# Changing a nanobody against a Hyphomicrobiales tautomerase

The target is a tautomerase from Hyphomicrobiales, possibly one domain of it: MPLLKIHTIEGRTSEEISTLLDVLHRAMVDSFGVPEDDRYQILSQHPADHLRALDTGLGFTRTKKFVLVEIVSRPRPRAQKELFYEKACSGLLRACGIGSTDVMFTFVTNSDEDWSFGLGQAQFLTGAL

The starting binder is a nanobody, numbered sequentially along its chain: QVQLAESGGGLVQPGGSLRLSCSASGGTSSLKAMGWYRQAPGKQRELVASILLKSSGITNYADSVKGRFTISRDNVEKRVYLEMNNLKPEDTAVYYCNADDFSIIYWGQGTQVTVSS

Folding the sequences together gives this model.
Amino acid sequence: MPLLKIHTIEGRTSEEISTLLDVLHRAMVDSFGVPEDDRYQILSQHPADHLRALDTGLGFTRTKKFVLVEIVSRPRPRAQKELFYEKACSGLLRACGIGSTDVMFTFVTNSDEDWSFGLGQAQFLTGAL
Amino acid sequence: QVQLAESGGGLVQPGGSLRLSCSASGGTSSLKAMGWYRQAPGKQRELVASILLKSSGITNYADSVKGRFTISRDNVEKRVYLEMNNLKPEDTAVYYCNADDFSIIYWGQGTQVTVSS
């Protein structure tokens, strides 16, 4: 049940944003094997001077197409994370024209008790999920 | 299930033009995008151009071909075309058509484009 927080620089149309979000959702479902209905996405568009990203000394250049994807999730195997990076970058390139040097990922790992989907309950603890 | 058929490759002099064509058949109703990749000897396969099959037809181009190459589509026949103008020796590669439902990528067999004096 991952929550995706997606940070972009301003300038995309609604259709471009919808395509980007659809690509990321498909990559997540295929990589993690979660249900299609597990969709929680927050997209934020920032003025260019409010989102600053360098290359951590890796020798590549970021452009105004830069995308930061933060994944809030219960623990995931390394293999699923690596598959997600691969599938997401491939889809973002094909459908959105975003090169992999403009895509950054980070996971924030939490536990069953850190989720309440509604009703004031932790559904992973009640057994409803 | 999706099958791709490419045509239009060949040998051309620098500054010349070629038109590539690709048609998709089989279970094509789920396709979201089509496009072209290329692979030069000793290099990785790289995106050349893509086009969304939605009504707006959003296109994307590699920086190296922008302004010289044009991708277009025929959504009824599930075809895409790549018009390549002002060709350079650096454009020499095998060009692969692809089709994509955002989950599965289908690839053509590839067509050779050679730009040589």

All structures and binding outcomes here are computed, and none has been tested by experiment.

1. How does p.Ser103His, in the binder's CDR3, affect binding? Predicted binding suffers badly. Ser103 rests against the target's Arg26 and hydrogen-bonds to its Asp30, whereas the histidine variant cannot be placed reliably on the target. A bulky ring probably cannot reproduce the short reach of the serine hydroxyl, so the parent sequence stays.

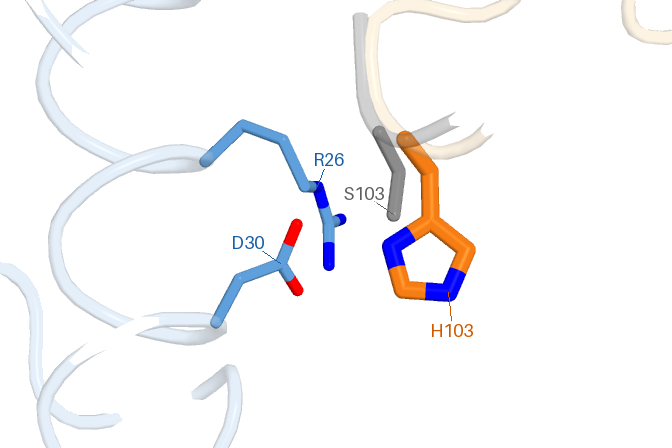
Position 103 in p.Ser103His beside target Arg26 and Asp30, with the old side chain gray, the new one orange and target residues blue. Only one of the repeated predictions is pictured each time, with dashes for its possible hydrogen bonds; the discussion ignores those that don't recur across predictions.

2. Does p.Lys54Glu, in CDR2, help or hurt? Neither, according to the prediction. Lysine and glutamate both only graze the target's Glu15. Reversing a charge beside an acidic residue might seem risky, but this position appears too peripheral for it to matter. The parent sequence keeps Lys54.

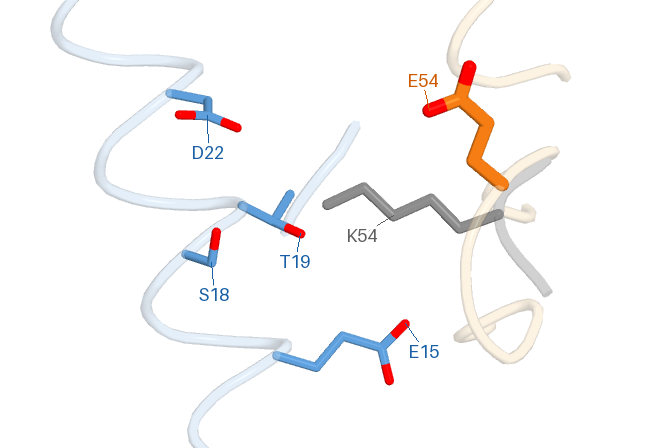
The p.Lys54Glu change with target Glu15, Ser18, Thr19 and Asp22.

3. Is the CDR3 variant p.Asp100Tyr worth pursuing? Yes, it is predicted to bind better. Asp100 forms a salt bridge with the target's Arg94. Tyrosine gives that up but still lies against the arginine and also reaches target Gly91, where the lack of a side chain leaves room for a ring. Elsewhere on the binder, Tyr37 and Asn98 gain hydrogen bonds to Arg94, and Trp107 comes into contact with it. Enclosing the arginine seems to be worth more than the lost charge pair, and this design becomes the parent sequence.

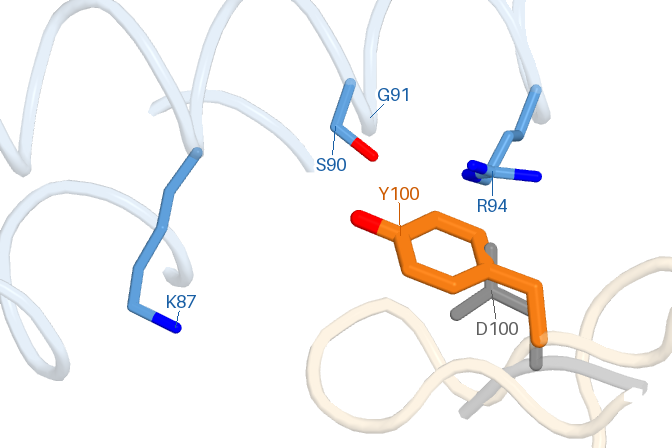
The p.Asp100Tyr change with target Lys87, Ser90, Gly91 and Arg94.

4. Does p.Ser56Asn, in CDR2, reduce the binder's affinity? Yes, predicted affinity falls sharply. Ser56 hydrogen-bonds to the target's Glu15, and with asparagine there is no dependable model of the complex. An amide can also donate a hydrogen bond, but its longer reach and different geometry may not fit here. Ser56 stays.

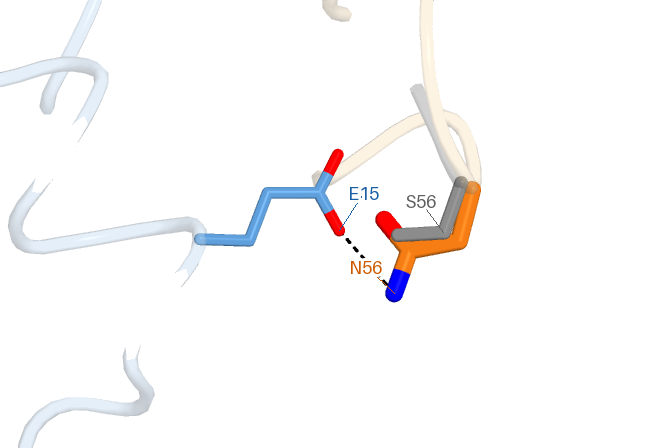
The p.Ser56Asn change beside target Glu15.

5. What is the effect of p.Ser50Asp, also in CDR2? Modelled binding suffers greatly. Ser50 hydrogen-bonds to the backbone of the target's Arg94, while the aspartate variant finds no convincing way to dock. If serine donates to a backbone carbonyl, a charged aspartate could not take over that role and would set one acceptor against another. The change is dropped.

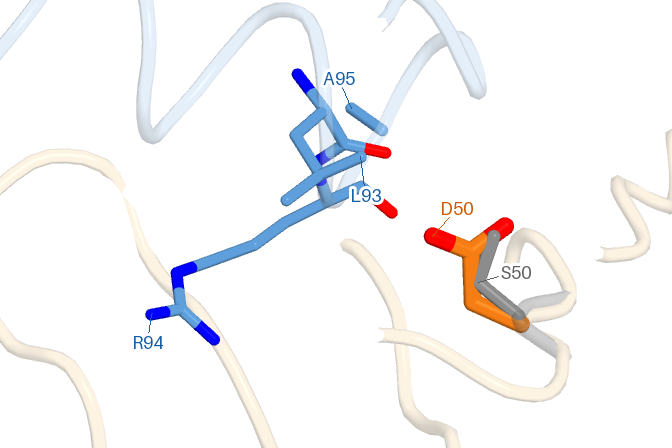
The p.Ser50Asp variant laid onto the earlier design's pose, with target Leu93, Arg94 and Ala95.

6. Does the CDR2 change p.Leu52Ile help or hurt? It hurts predicted binding severely. Leu52 sits against the target's Thr19 and Ala95, and the isoleucine design has no trustworthy bound arrangement. The two side chains are equally large, but isoleucine branches closer to the backbone, which suggests that shape matters here as well as hydrophobicity. The parent sequence is unchanged.

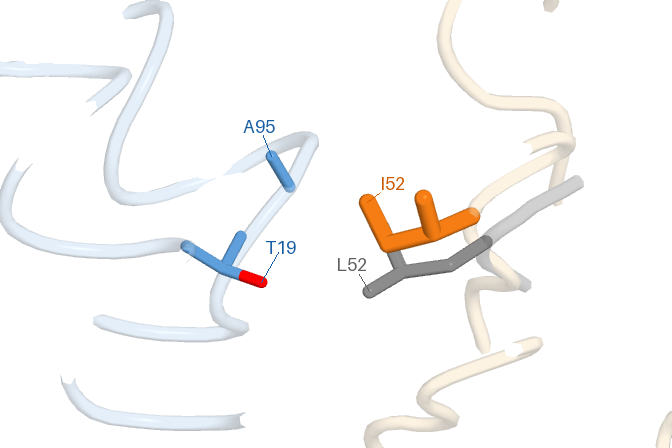
The p.Leu52Ile change with target Thr19 and Ala95.

7. Is p.Tyr100Leu worth pursuing for binding? No, it is expected to bind far worse. Tyr100 covers the target's Gly91 and Arg94, but with leucine the position of the binder becomes uncertain. A branched aliphatic group is probably a poor substitute for a flat ring against this stretch of helix. Tyr100 stays.

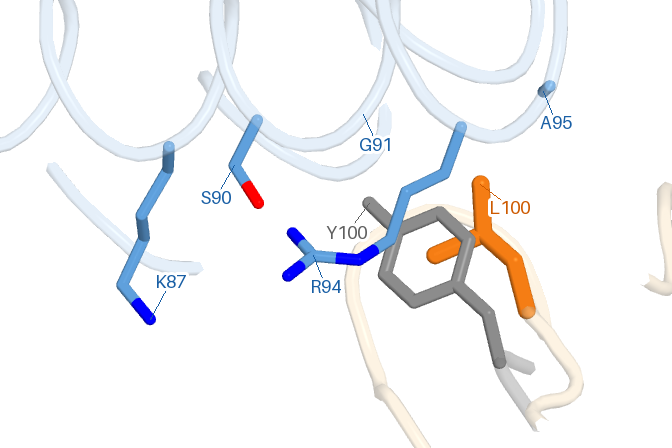
The p.Tyr100Leu change with target Lys87, Ser90, Gly91, Arg94 and Ala95.

8. Does p.Ile58Val, in CDR2, reduce affinity? Yes, the computed affinity drops. Ile58 touches both Glu15 and Glu16 of the target, while valine, one carbon shorter, reaches only Glu15. Glutamates have nonpolar stems that a hydrophobic side chain can lean on, and losing some of that contact is the likely cost. The parent sequence keeps Ile58.

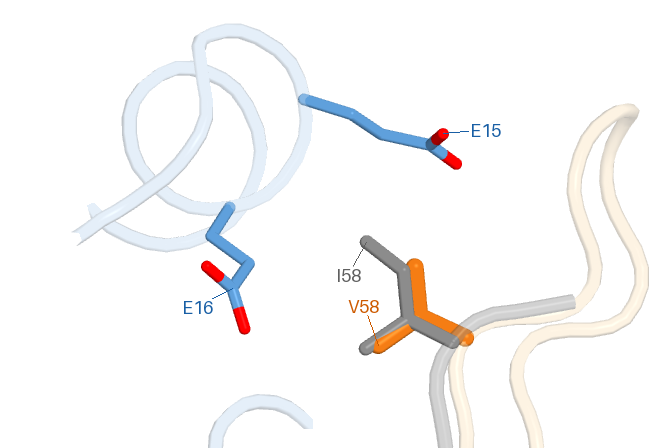
The p.Ile58Val change with target Glu15 and Glu16.

9. How does p.Ala33Val, in CDR1, affect binding? Predicted binding improves. Ala33 only brushes the target's Arg94, whereas valine settles against target Ala95. The added methyl groups plausibly fill spare space beside that small residue, and the design gains even though binder Trp107 loses its contact with Arg94. Val33 joins Tyr100 in the parent sequence.

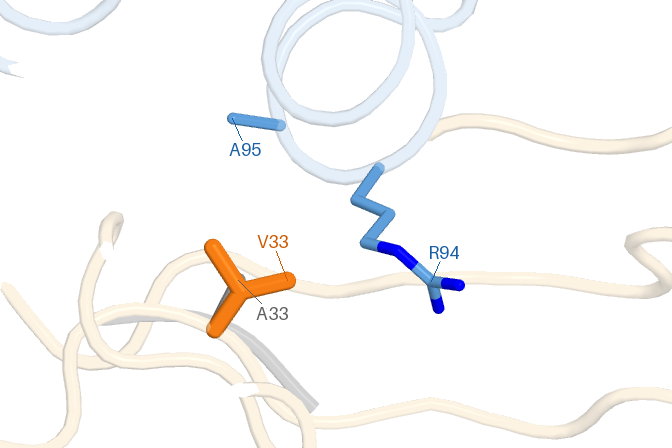
The p.Ala33Val change with target Arg94 and Ala95.

10. Do p.Val33Met and p.Ile58His together help or hurt? They hurt, and the predicted loss is large. In the parent sequence, Val33 meets the target's Ala95 and Ile58 meets its Glu15 and Glu16. The double variant yields no reliable complex. Methionine may be too long, or histidine too polar or wrongly shaped, but neither is tested alone, so the blame cannot be assigned. Both are discarded.

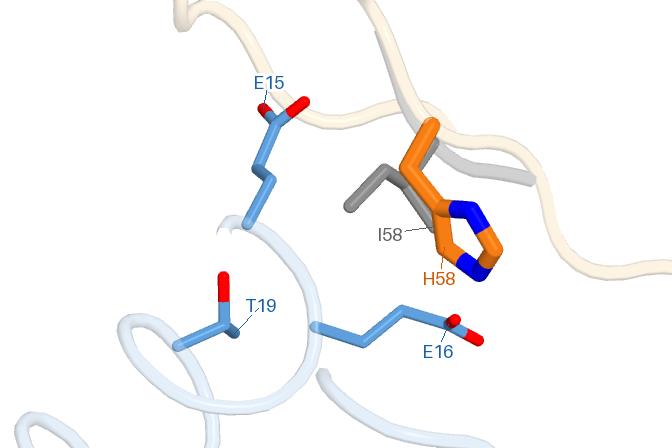
The p.Ile58His change with target Glu15, Glu16 and Thr19.

11. Is the CDR3 pair p.Asn98Phe and p.Ile105Val worth pursuing? Yes, it is predicted to bind far better. Phe98 replaces the asparagine's hydrogen bond to target Arg94 with close contact, and Val105 touches that arginine as isoleucine does. The binder's framework Asn60 also gains a hydrogen bond to the backbone of target Gly97. Aromatic rings suit arginine, and the smaller valine may make room for one, but the gain can only be credited to the pair. Both enter the parent sequence.

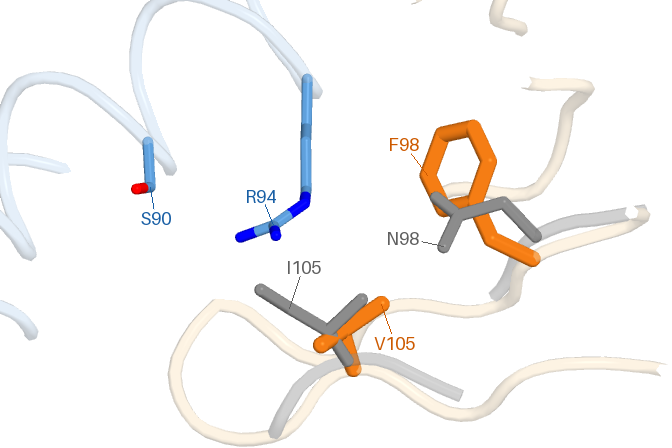
The p.Asn98Phe and p.Ile105Val changes with target Ser90 and Arg94.

12. Does p.Phe102Asn, in CDR3, reduce affinity? Yes, modelled affinity falls steeply. Phe102 spreads across the target's Asp22, Val23, Arg26 and Ala95, bridging two helices. Asparagine retains only Arg26, presumably because it is too small and polar to cover this partly hydrophobic patch. Phe102 stays.

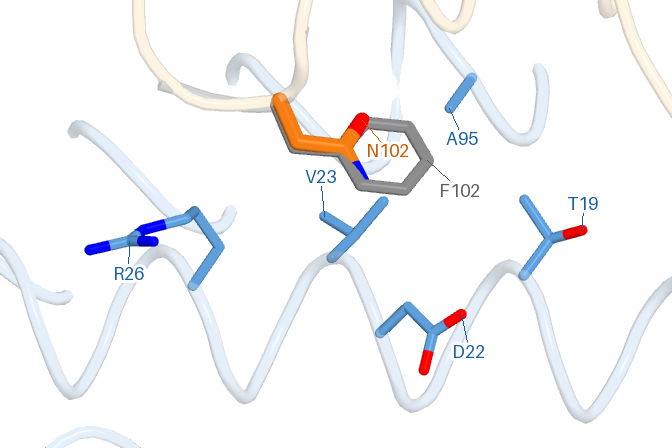
The p.Phe102Asn change with target Thr19, Asp22, Val23, Arg26 and Ala95.

13. What does p.Tyr100Phe do to binding? Predicted binding is essentially unaltered. Phenylalanine lies against the target's Gly91 and Arg94 just as tyrosine does, which suggests that the ring does the work and the hydroxyl is dispensable. The parent sequence keeps Tyr100.

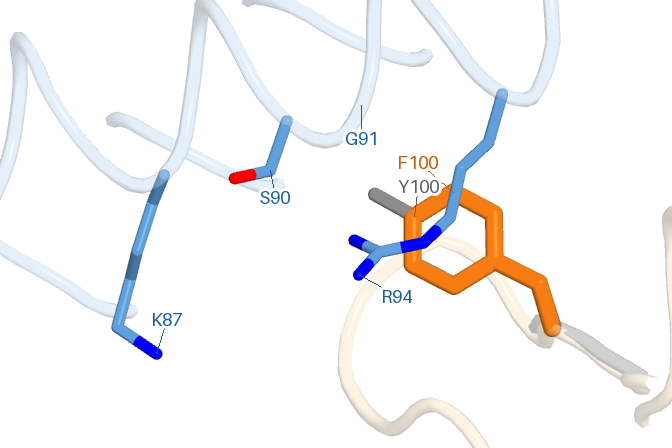
The p.Tyr100Phe change with target Lys87, Ser90, Gly91 and Arg94.

14. Does p.Phe102Tyr help or hurt? Neither, as predicted binding is about the same. Tyrosine keeps the phenylalanine's contacts with target Val23 and Arg26 but loses those with Asp22 and Ala95. Set beside the asparagine result, this suggests that a ring over Val23 and Arg26 is the important feature. Phe102 is retained.

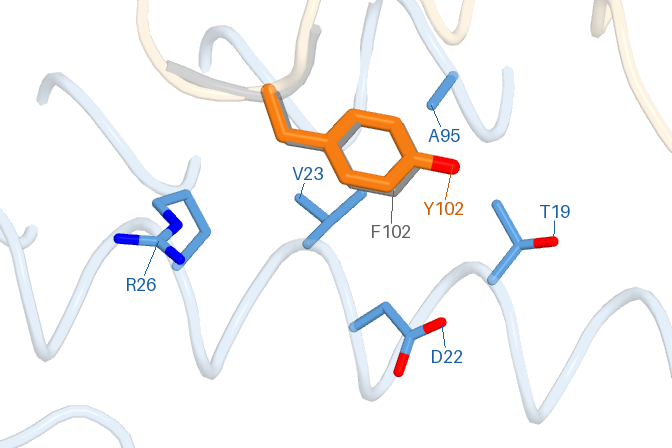
The p.Phe102Tyr change with target Thr19, Asp22, Val23, Arg26 and Ala95.

15. Is p.Tyr100Leu worth pursuing now that the parent sequence carries Val33, Phe98 and Val105? No, it is again predicted to bind far worse. This time the binder can be placed on the target. Leucine touches target Arg94 but misses Gly91, and binder Asn60 loses its hydrogen bond to the backbone of target Gly97. The improved surroundings apparently cannot make up for the missing ring, so Tyr100 stays.

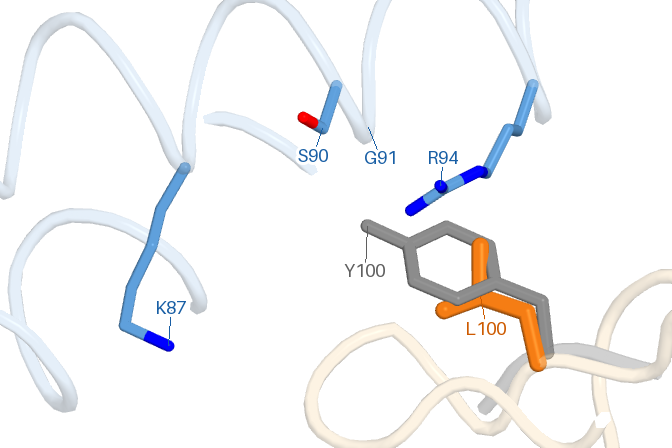
The p.Tyr100Leu change with target Lys87, Ser90, Gly91 and Arg94.

The best design overall is design 11, which carries p.Ala33Val, p.Asn98Phe, p.Asp100Tyr and p.Ile105Val. Its interface is modelled with confidence, and it is predicted to bind far better than the starting nanobody.

Its sequence is: QVQLAESGGGLVQPGGSLRLSCSASGGTSSLKVMGWYRQAPGKQRELVASILLKSSGITNYADSVKGRFTISRDNVEKRVYLEMNNLKPEDTAVYYCFAYDFSIVYWGQGTQVTVSS

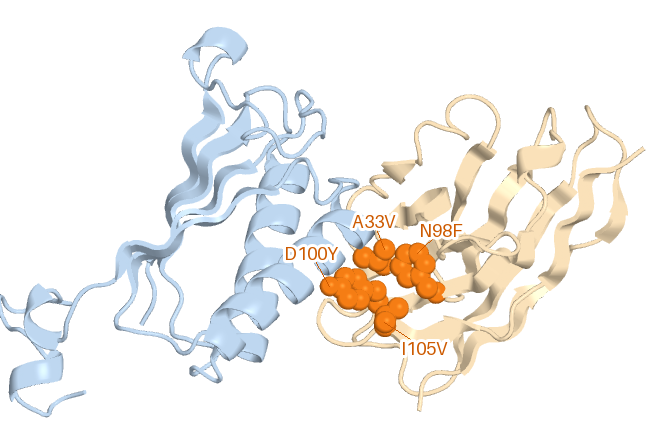
The whole final complex, with the target pale blue, the binder pale orange and side chains that differ from the start as orange spheres.

Against this target, the predictions favor a binder that surrounds Arg94 with aromatic and hydrophobic side chains, here Tyr37, Phe98, Tyr100 and Val105. Binder position 100 does best with a ring that also covers target Gly91, and position 102 with a ring over target Val23 and Arg26. Phenylalanine or tyrosine serves at either. Nonpolar contacts come from binder Val33 against target Ala95, Leu52 against Thr19 and Ala95, and Ile58 against Glu15 and Glu16. From the framework, Leu47 meets target Leu93, and Asn60 hydrogen-bonds to the backbone of target Ala95 and Gly97, though neither binder residue is varied here.

The predictions also favor keeping the small hydrogen-bonding serines at binder positions 50, 56 and 103, which meet the target's Arg94 backbone, Glu15 and Asp30 respectively. Position 54 tolerates either charge. The changes to avoid are larger polar groups in place of those serines, leucine at 100, asparagine at 102, methionine at 33 combined with histidine at 58, and the seemingly mild swaps to isoleucine at 52 and valine at 58.